Researcher: An arginine on one of the target's strands sits beside a hydrophobic patch, facing acidic side chains on the binder's first helix. The target is 1857_t:CDS:1 from Diversisporales, possibly just one domain of it, and the binder is a 63-residue minibinder.

Target sequence: MYFRYINEEHPGITIEQITGKATELEVESCENISSVKRKFQDKEGIEPENQRLIFKDKPLDDKKMLSEYNIKNGDTLHLVVRLRGGSN

Starting binder: SLSREELEDMVDNVMLNEKAFLEIMKELRKVINKIMPDASEAKRAEHLEMMQEIVQEKMAAQQ

In silico complex, binder last:
């Protein structure tokens, strides 16, 4: 049984935080933005509700797919983190 | 174009590392150029003016 199929060039995007830190994620074009945010959370620990993803000045809707924004392999999304001040 | 809320979050992110008004604005200019590469110069300037107001408000609130 041949069960391992490794594609060395996995589909991927870069999430660049405003502070300059870049994180690469493996994603599929049919994947929605909420799933991308979950993957980022797994790597960086920021809750999806505090992640604002932006592509070419468009804020990305959690319910839409990467393909709906024409986001392709190798593209960079920009992340702005909502910094909650906690209680007042 | 970005909402005021999104611009406020951008300001908050930059203000983590930069404290002086001029340095904050320099960094925000770099950021807006990266985020809005296809927008006109006038559009980017409009967003920078909004962010400048936000920075001034946040710095005043820290006094």
């Amino acid at each position: 049984m041949y069960f391992r199929y490794i594609n060395e060039e996995h589909p991927g995007i870069t999430i660049e935080q405003i502070t300059g830190k870049a994180t690469e994620l493996e994603v599929e074009s049919c994947e929605n933005i909420s799933s991308v945010k979950r993957k980022f959370q797994d790597k960086e620990g920021i809750e999806p509700e505090n992640q604002r993803l932006i592509f070419k000045d468009k804020p990305l809707d959690d319910k839409k797919m990467l393909s709906e924004y024409n986001i392709k392999n190798g593209d960079t999304l920009h992340l702005v983190v909502r910094l909650r001040g906690g209680s007042n | 174009s970005l909402s005021r809320e999104e611009l406020e979050d951008m300001v908050d992110n930059v203000m983590l590392n930069e404290k002086a008004f001029l340095e904050i604005m320099k960094e925000l200019r770099k950021v807006i150029n990266k985020i809005m590469p296809d927008a006109s110069e006038a559009k980017r300037a409009e967003h920078l003016e909004m962010m400048q107001e936000i920075v001034q408000e946040k710095m005043a609130a820290q006094q």

Modeller: That arginine is the target's R52, and the patch includes its I54 and V80. Every structure and outcome here comes from computing and comparing predicted complexes, with nothing measured.

Researcher: Should I prioritize a binder with N to K at position 13 and E to S at position 18?

Modeller: No, predicted binding falls. The binder's N13, in the first helix, rests against target I18 and V81 and hydrogen-bonds to the V81 backbone, while its E18, in a loop, has no consistent partner. The variant cannot be placed reliably, so its contacts are unknown.

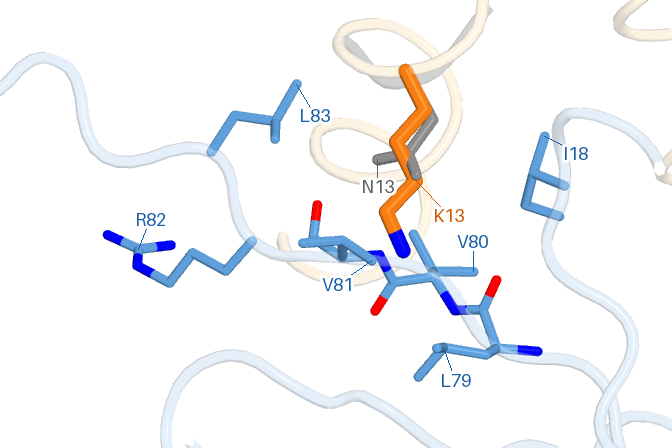
N to K at position 13, overlaid on the earlier pose, with the old side chain gray, the new one orange, and target residues including I18 and V81 blue. Dashes in these pictures mark polar contacts in a single prediction; the discussion ignores those that don't recur across predictions.

Researcher: Would E to D at position 6 with N to W at position 13 count as affinity-maturing?

Modeller: No, it erodes predicted affinity. The binder's E6 originally lies against target R52 and P59, but this variant finds no convincing placement. Tryptophan may be too bulky for the asparagine's spot, though this step cannot separate the mutations.

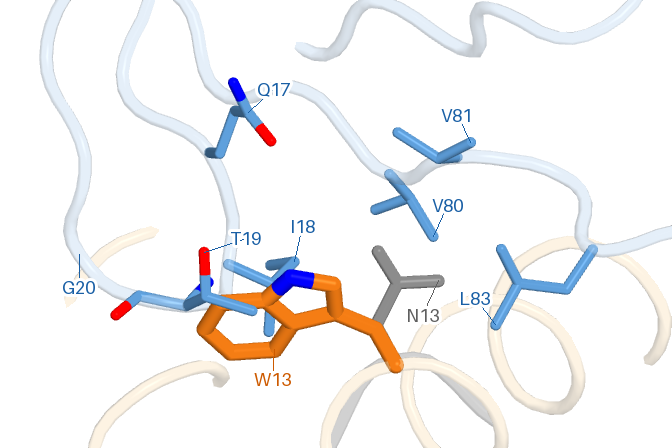
N to W at position 13, overlaid on the earlier pose near target I18, T19 and V81.

Researcher: True or false: E to D at position 5 with E to R at position 6 leaves binding about equal.

Modeller: False; it is predicted to bind worse. The binder's E5 forms salt bridges with target R52 and R82. The variant's position is uncertain, but shortening that acid and adding a positive charge nearby plausibly suits those arginines poorly.

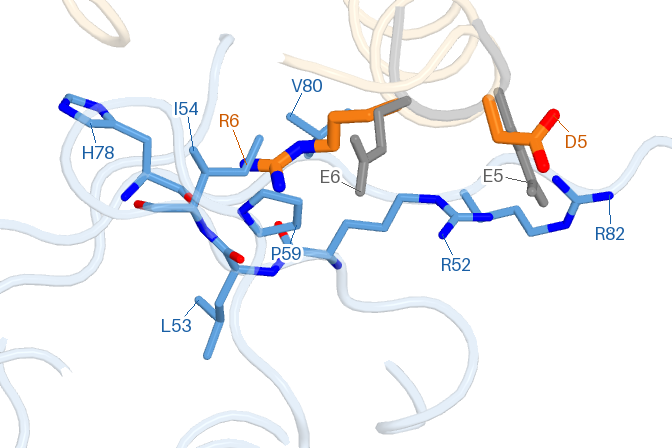
E to D at position 5 and E to R at position 6, overlaid on the earlier pose near target R52 and R82.

Researcher: Does E to D at position 6 with M to L at position 36 deserve priority?

Modeller: Not particularly; predicted binding is about unchanged, so the start remains the running best. Binder D6 trades packing for a salt bridge with target R52, and loop residue L36 meets target D57 as methionine does. The binder's L2 loses target P59. This tolerance of aspartate points toward tryptophan as the earlier problem.

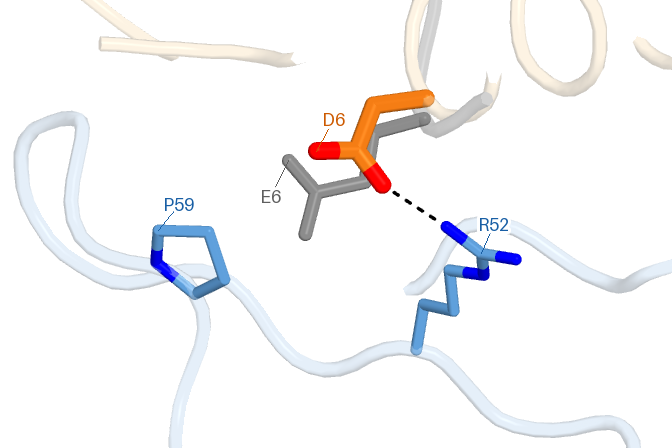
E to D at position 6, with target R52 and P59.

Researcher: Would D to Y at position 38 mature affinity?

Modeller: Yes, predicted affinity rises, and this becomes the running best. In the loop after the binder's second helix, aspartate only grazes target K56. Tyrosine packs against that lysine, and the backbones of binder Y38 and A39 gain hydrogen bonds to target D57. The ring probably settles the loop by lying along the lysine's hydrocarbon stem.

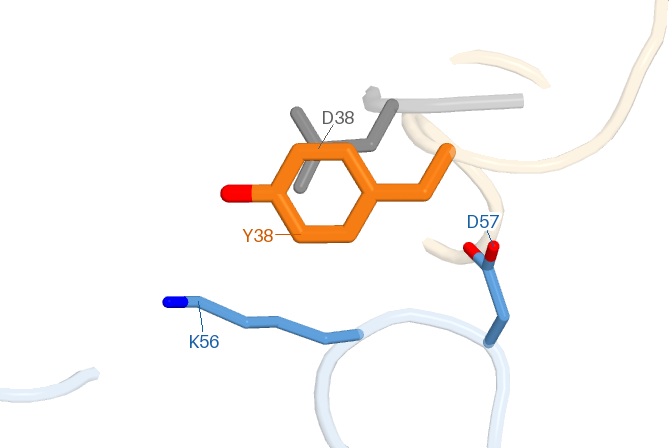
D to Y at position 38, with target K56 and D57.

Researcher: Claim: adding M to Y at position 10 and L to F at position 16 gives about the same binding. True?

Modeller: False; modelled binding is far worse. Binder position 10 still touches target I18 and V80, and position 16 still touches target L83, but the binder's I35 loses target I54. The larger rings may prevent the helices from seating together.

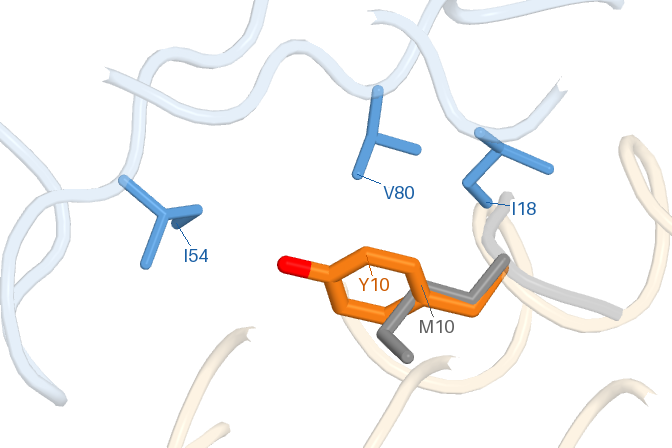
M to Y at position 10, with target I18, I54 and V80.

Researcher: Should I prioritize E to L at position 6 with N to Q at position 17?

Modeller: Yes, predicted binding rises sharply, and both join Y38 in the running best. Where glutamate touches only target R52, leucine also reaches I54 and V80, a sensible match for that hydrophobic patch. Binder Q17 meets target T19 where asparagine has no steady partner, and Y38 gains a hydrogen bond to target K56. The credit belongs to the pair.

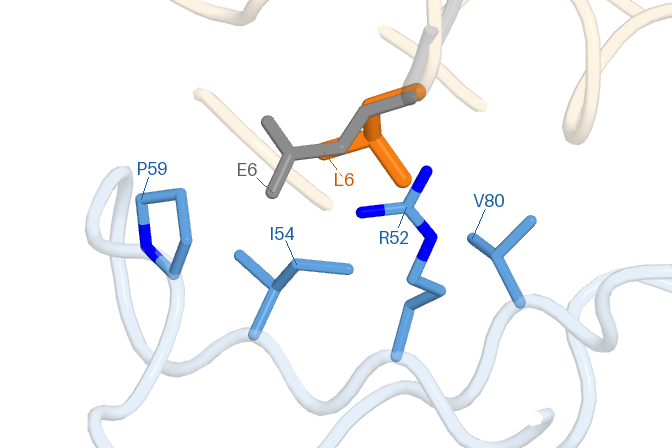
E to L at position 6, with target R52, I54 and V80.

Researcher: Is L to F at position 6 with N to Q at position 13 affinity-maturing?

Modeller: No, computed affinity drops steeply. Phenylalanine keeps leucine's partners, and glutamine keeps the hydrogen bond to target V81 while adding packing against V81 and L83. The binder's Q17 does lose target T19, but the contacts hardly explain so large a fall.

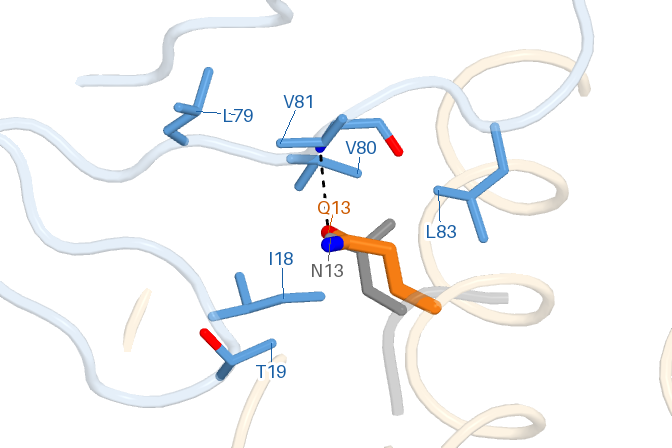
N to Q at position 13, with target I18, V81 and L83.

Researcher: True or false: a variant with D to A at position 9 and L to F at position 16 matches the running best.

Modeller: False; it is expected to bind far worse. The binder's D9 forms a salt bridge with target R52 and leans on R82, whereas alanine only skims the surface. Binder F16 scarcely reaches target L83, and Q17 and P37 lose their packing. Both mutations could contribute.

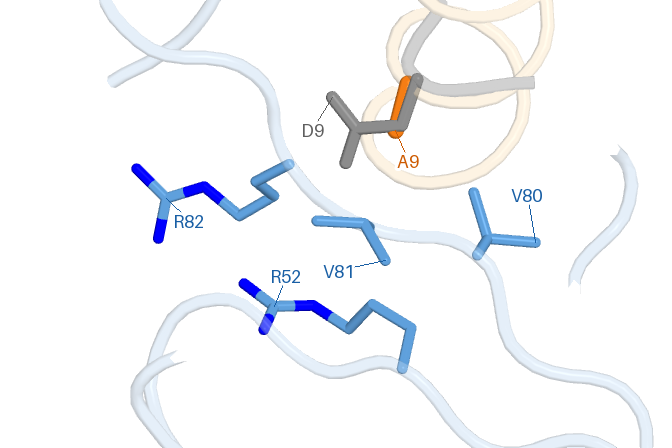
D to A at position 9, with target R52 and R82.

Researcher: Is L to S at position 6 with D to E at position 12 worth prioritizing?

Modeller: No, predicted binding falls heavily, and no dependable arrangement emerges. The binder's D12 only brushes target L83 and R84, while L6 covers the hydrophobic patch. Small, polar serine is therefore the likelier cause, although it is not tested alone.

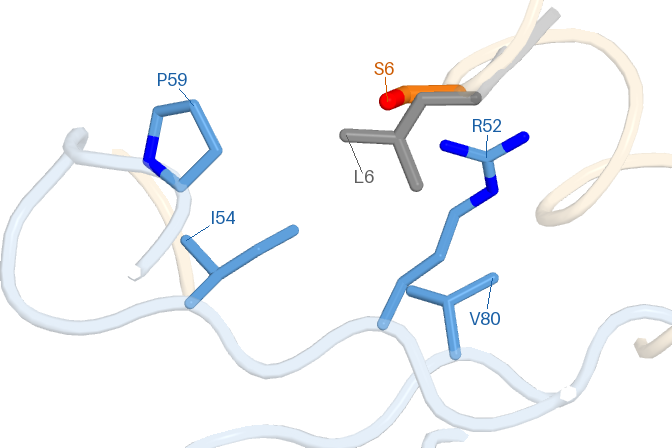
L to S at position 6, with target R52, I54 and V80.

Researcher: Would D to N at position 9 with N to A at position 13 mature affinity?

Modeller: No, it greatly erodes modelled affinity. Binder N9 still touches target R82 but lacks the charge to pair with R52. Binder A13 still touches target I18 but loses the hydrogen bond to V81. Packing apparently cannot stand in for these polar interactions.

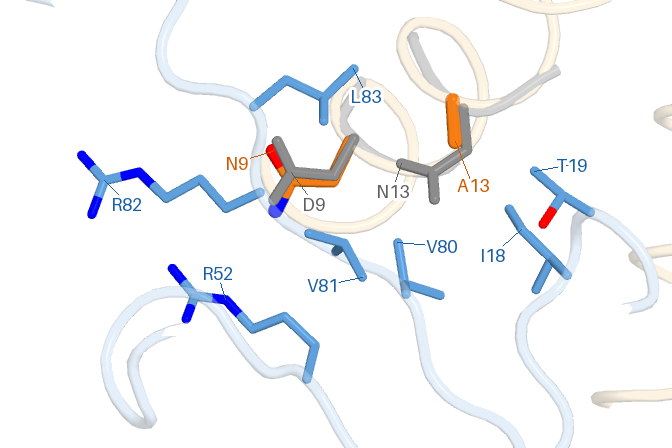
N to A at position 13 and D to N at position 9, with target I18, R52, V81 and R82.

Researcher: Claim: Y to M at position 38 with A to H at position 39 makes little difference. True?

Modeller: False; predicted binding is worse. Methionine gives up the tyrosine's hydrogen bond and close packing with target K56, along with the backbone bond to D57. Binder H39 packs against and hydrogen-bonds to target D57, but P37 loses target K56. The histidine seemingly fails to compensate.

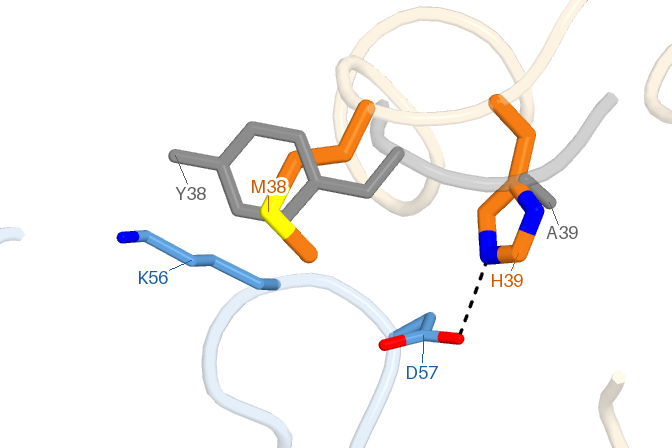
Y to M at position 38 and A to H at position 39, with target K56 and D57.

Researcher: Should E to Q at position 8 with D to E at position 9 be a priority?

Modeller: No, expected binding is much weaker. Neutralizing binder position 8 removes a salt bridge with target R84, and the binder's P37 again loses target K56. Binder E9 keeps the bridge to target R52, so the lost charge, the longer acid or both may be responsible.

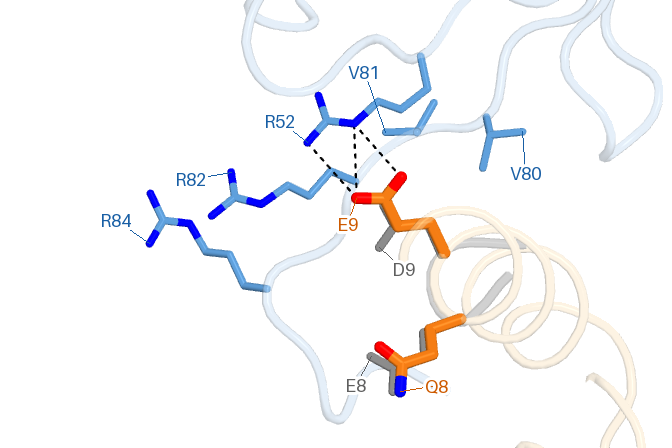
D to E at position 9 and E to Q at position 8, with target R52, R82 and R84.

Researcher: Would you call D to V at position 12 with P to S at position 37 affinity-maturing?

Modeller: No, predicted affinity is far lower. Valine gains packing against target L83, but serine loses proline's contact with target K56, and the hydrogen bonds from binder Y38 and A39 to the target disappear. Proline's rigidity may hold that loop in shape.

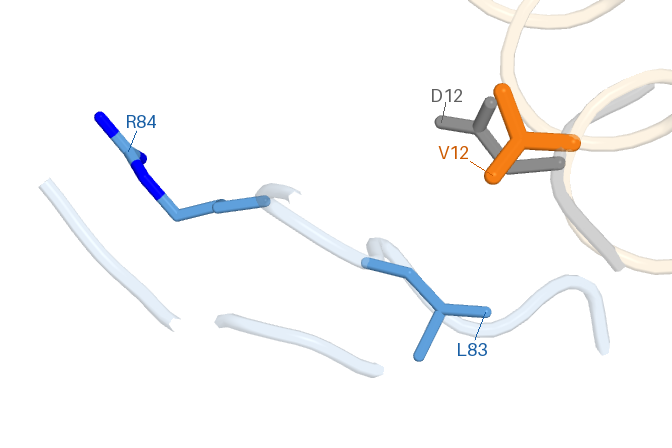
D to V at position 12, with target L83 and R84.

Researcher: True or false: L to A at position 6, alone, leaves binding about equal.

Modeller: False; computed binding is far worse. Alanine touches target R52 but no longer I54 or V80, and the binder's M10 loses target I18. This step isolates the leucine and suggests that its reach into the patch matters.

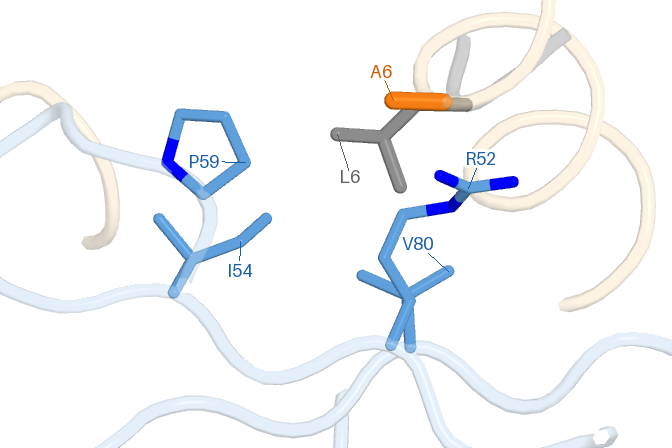
L to A at position 6, with target R52, I54 and V80.

Researcher: Should I prioritize E to S at position 5 with E to M at position 27?

Modeller: Yes, predicted binding rises, and both are carried forward. In the running best, E5 only grazes target R52, whereas serine hydrogen-bonds to it through both backbone and side chain. On the second helix, M27 lies against target T19, where glutamate merely brushes I18. Either mutation could supply the gain.

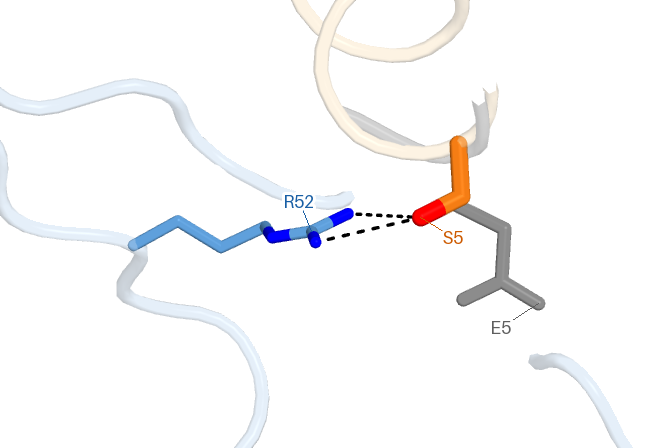
E to S at position 5, with target R52.

Researcher: Which design comes out best overall?

Modeller: The one carrying S5, L6, Q17, M27 and Y38. Its interface is confidently modelled, and it is predicted to bind far better than the start.

Final binder: SLSRSLLEDMVDNVMLQEKAFLEIMKMLRKVINKIMPYASEAKRAEHLEMMQEIVQEKMAAQQ

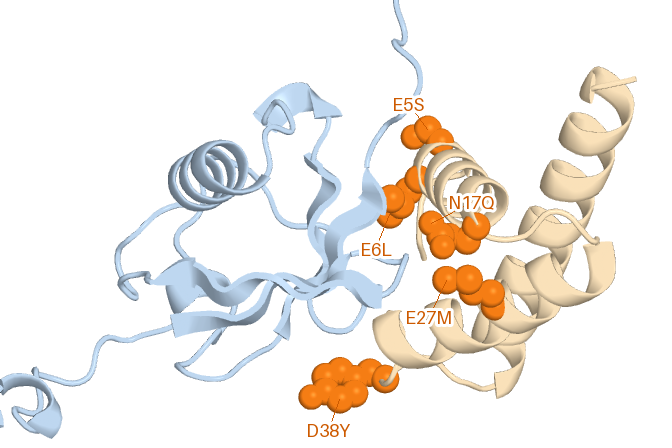
The whole final complex, with the target pale blue, the binder pale orange, and side chains that differ from the start as orange spheres.

Researcher: What does this target want from a binder?

Modeller: On the first helix, the predictions favor leucine at position 6 over target I54 and V80, aspartate at 9 against target R52 and R82, and asparagine at 13 bonding to the target's V81 backbone. In the binder's loop, they favor P37 and Y38 against target K56, with backbone bonds to D57. Binder I35 adds hydrophobic contact with target I54 and H78, S5 offers target R52 a small polar partner, and Q17 and M27 meet target T19. Only L6 and Y38 are supported by single mutations.

The predictions discourage small residues at position 6, replacing D9 or N13, and aromatic rings at 6, 10 or 16, though most of that evidence comes from paired mutations. They favor hydrophobic side chains sized to the patch, with the surrounding salt bridges and hydrogen bonds kept intact.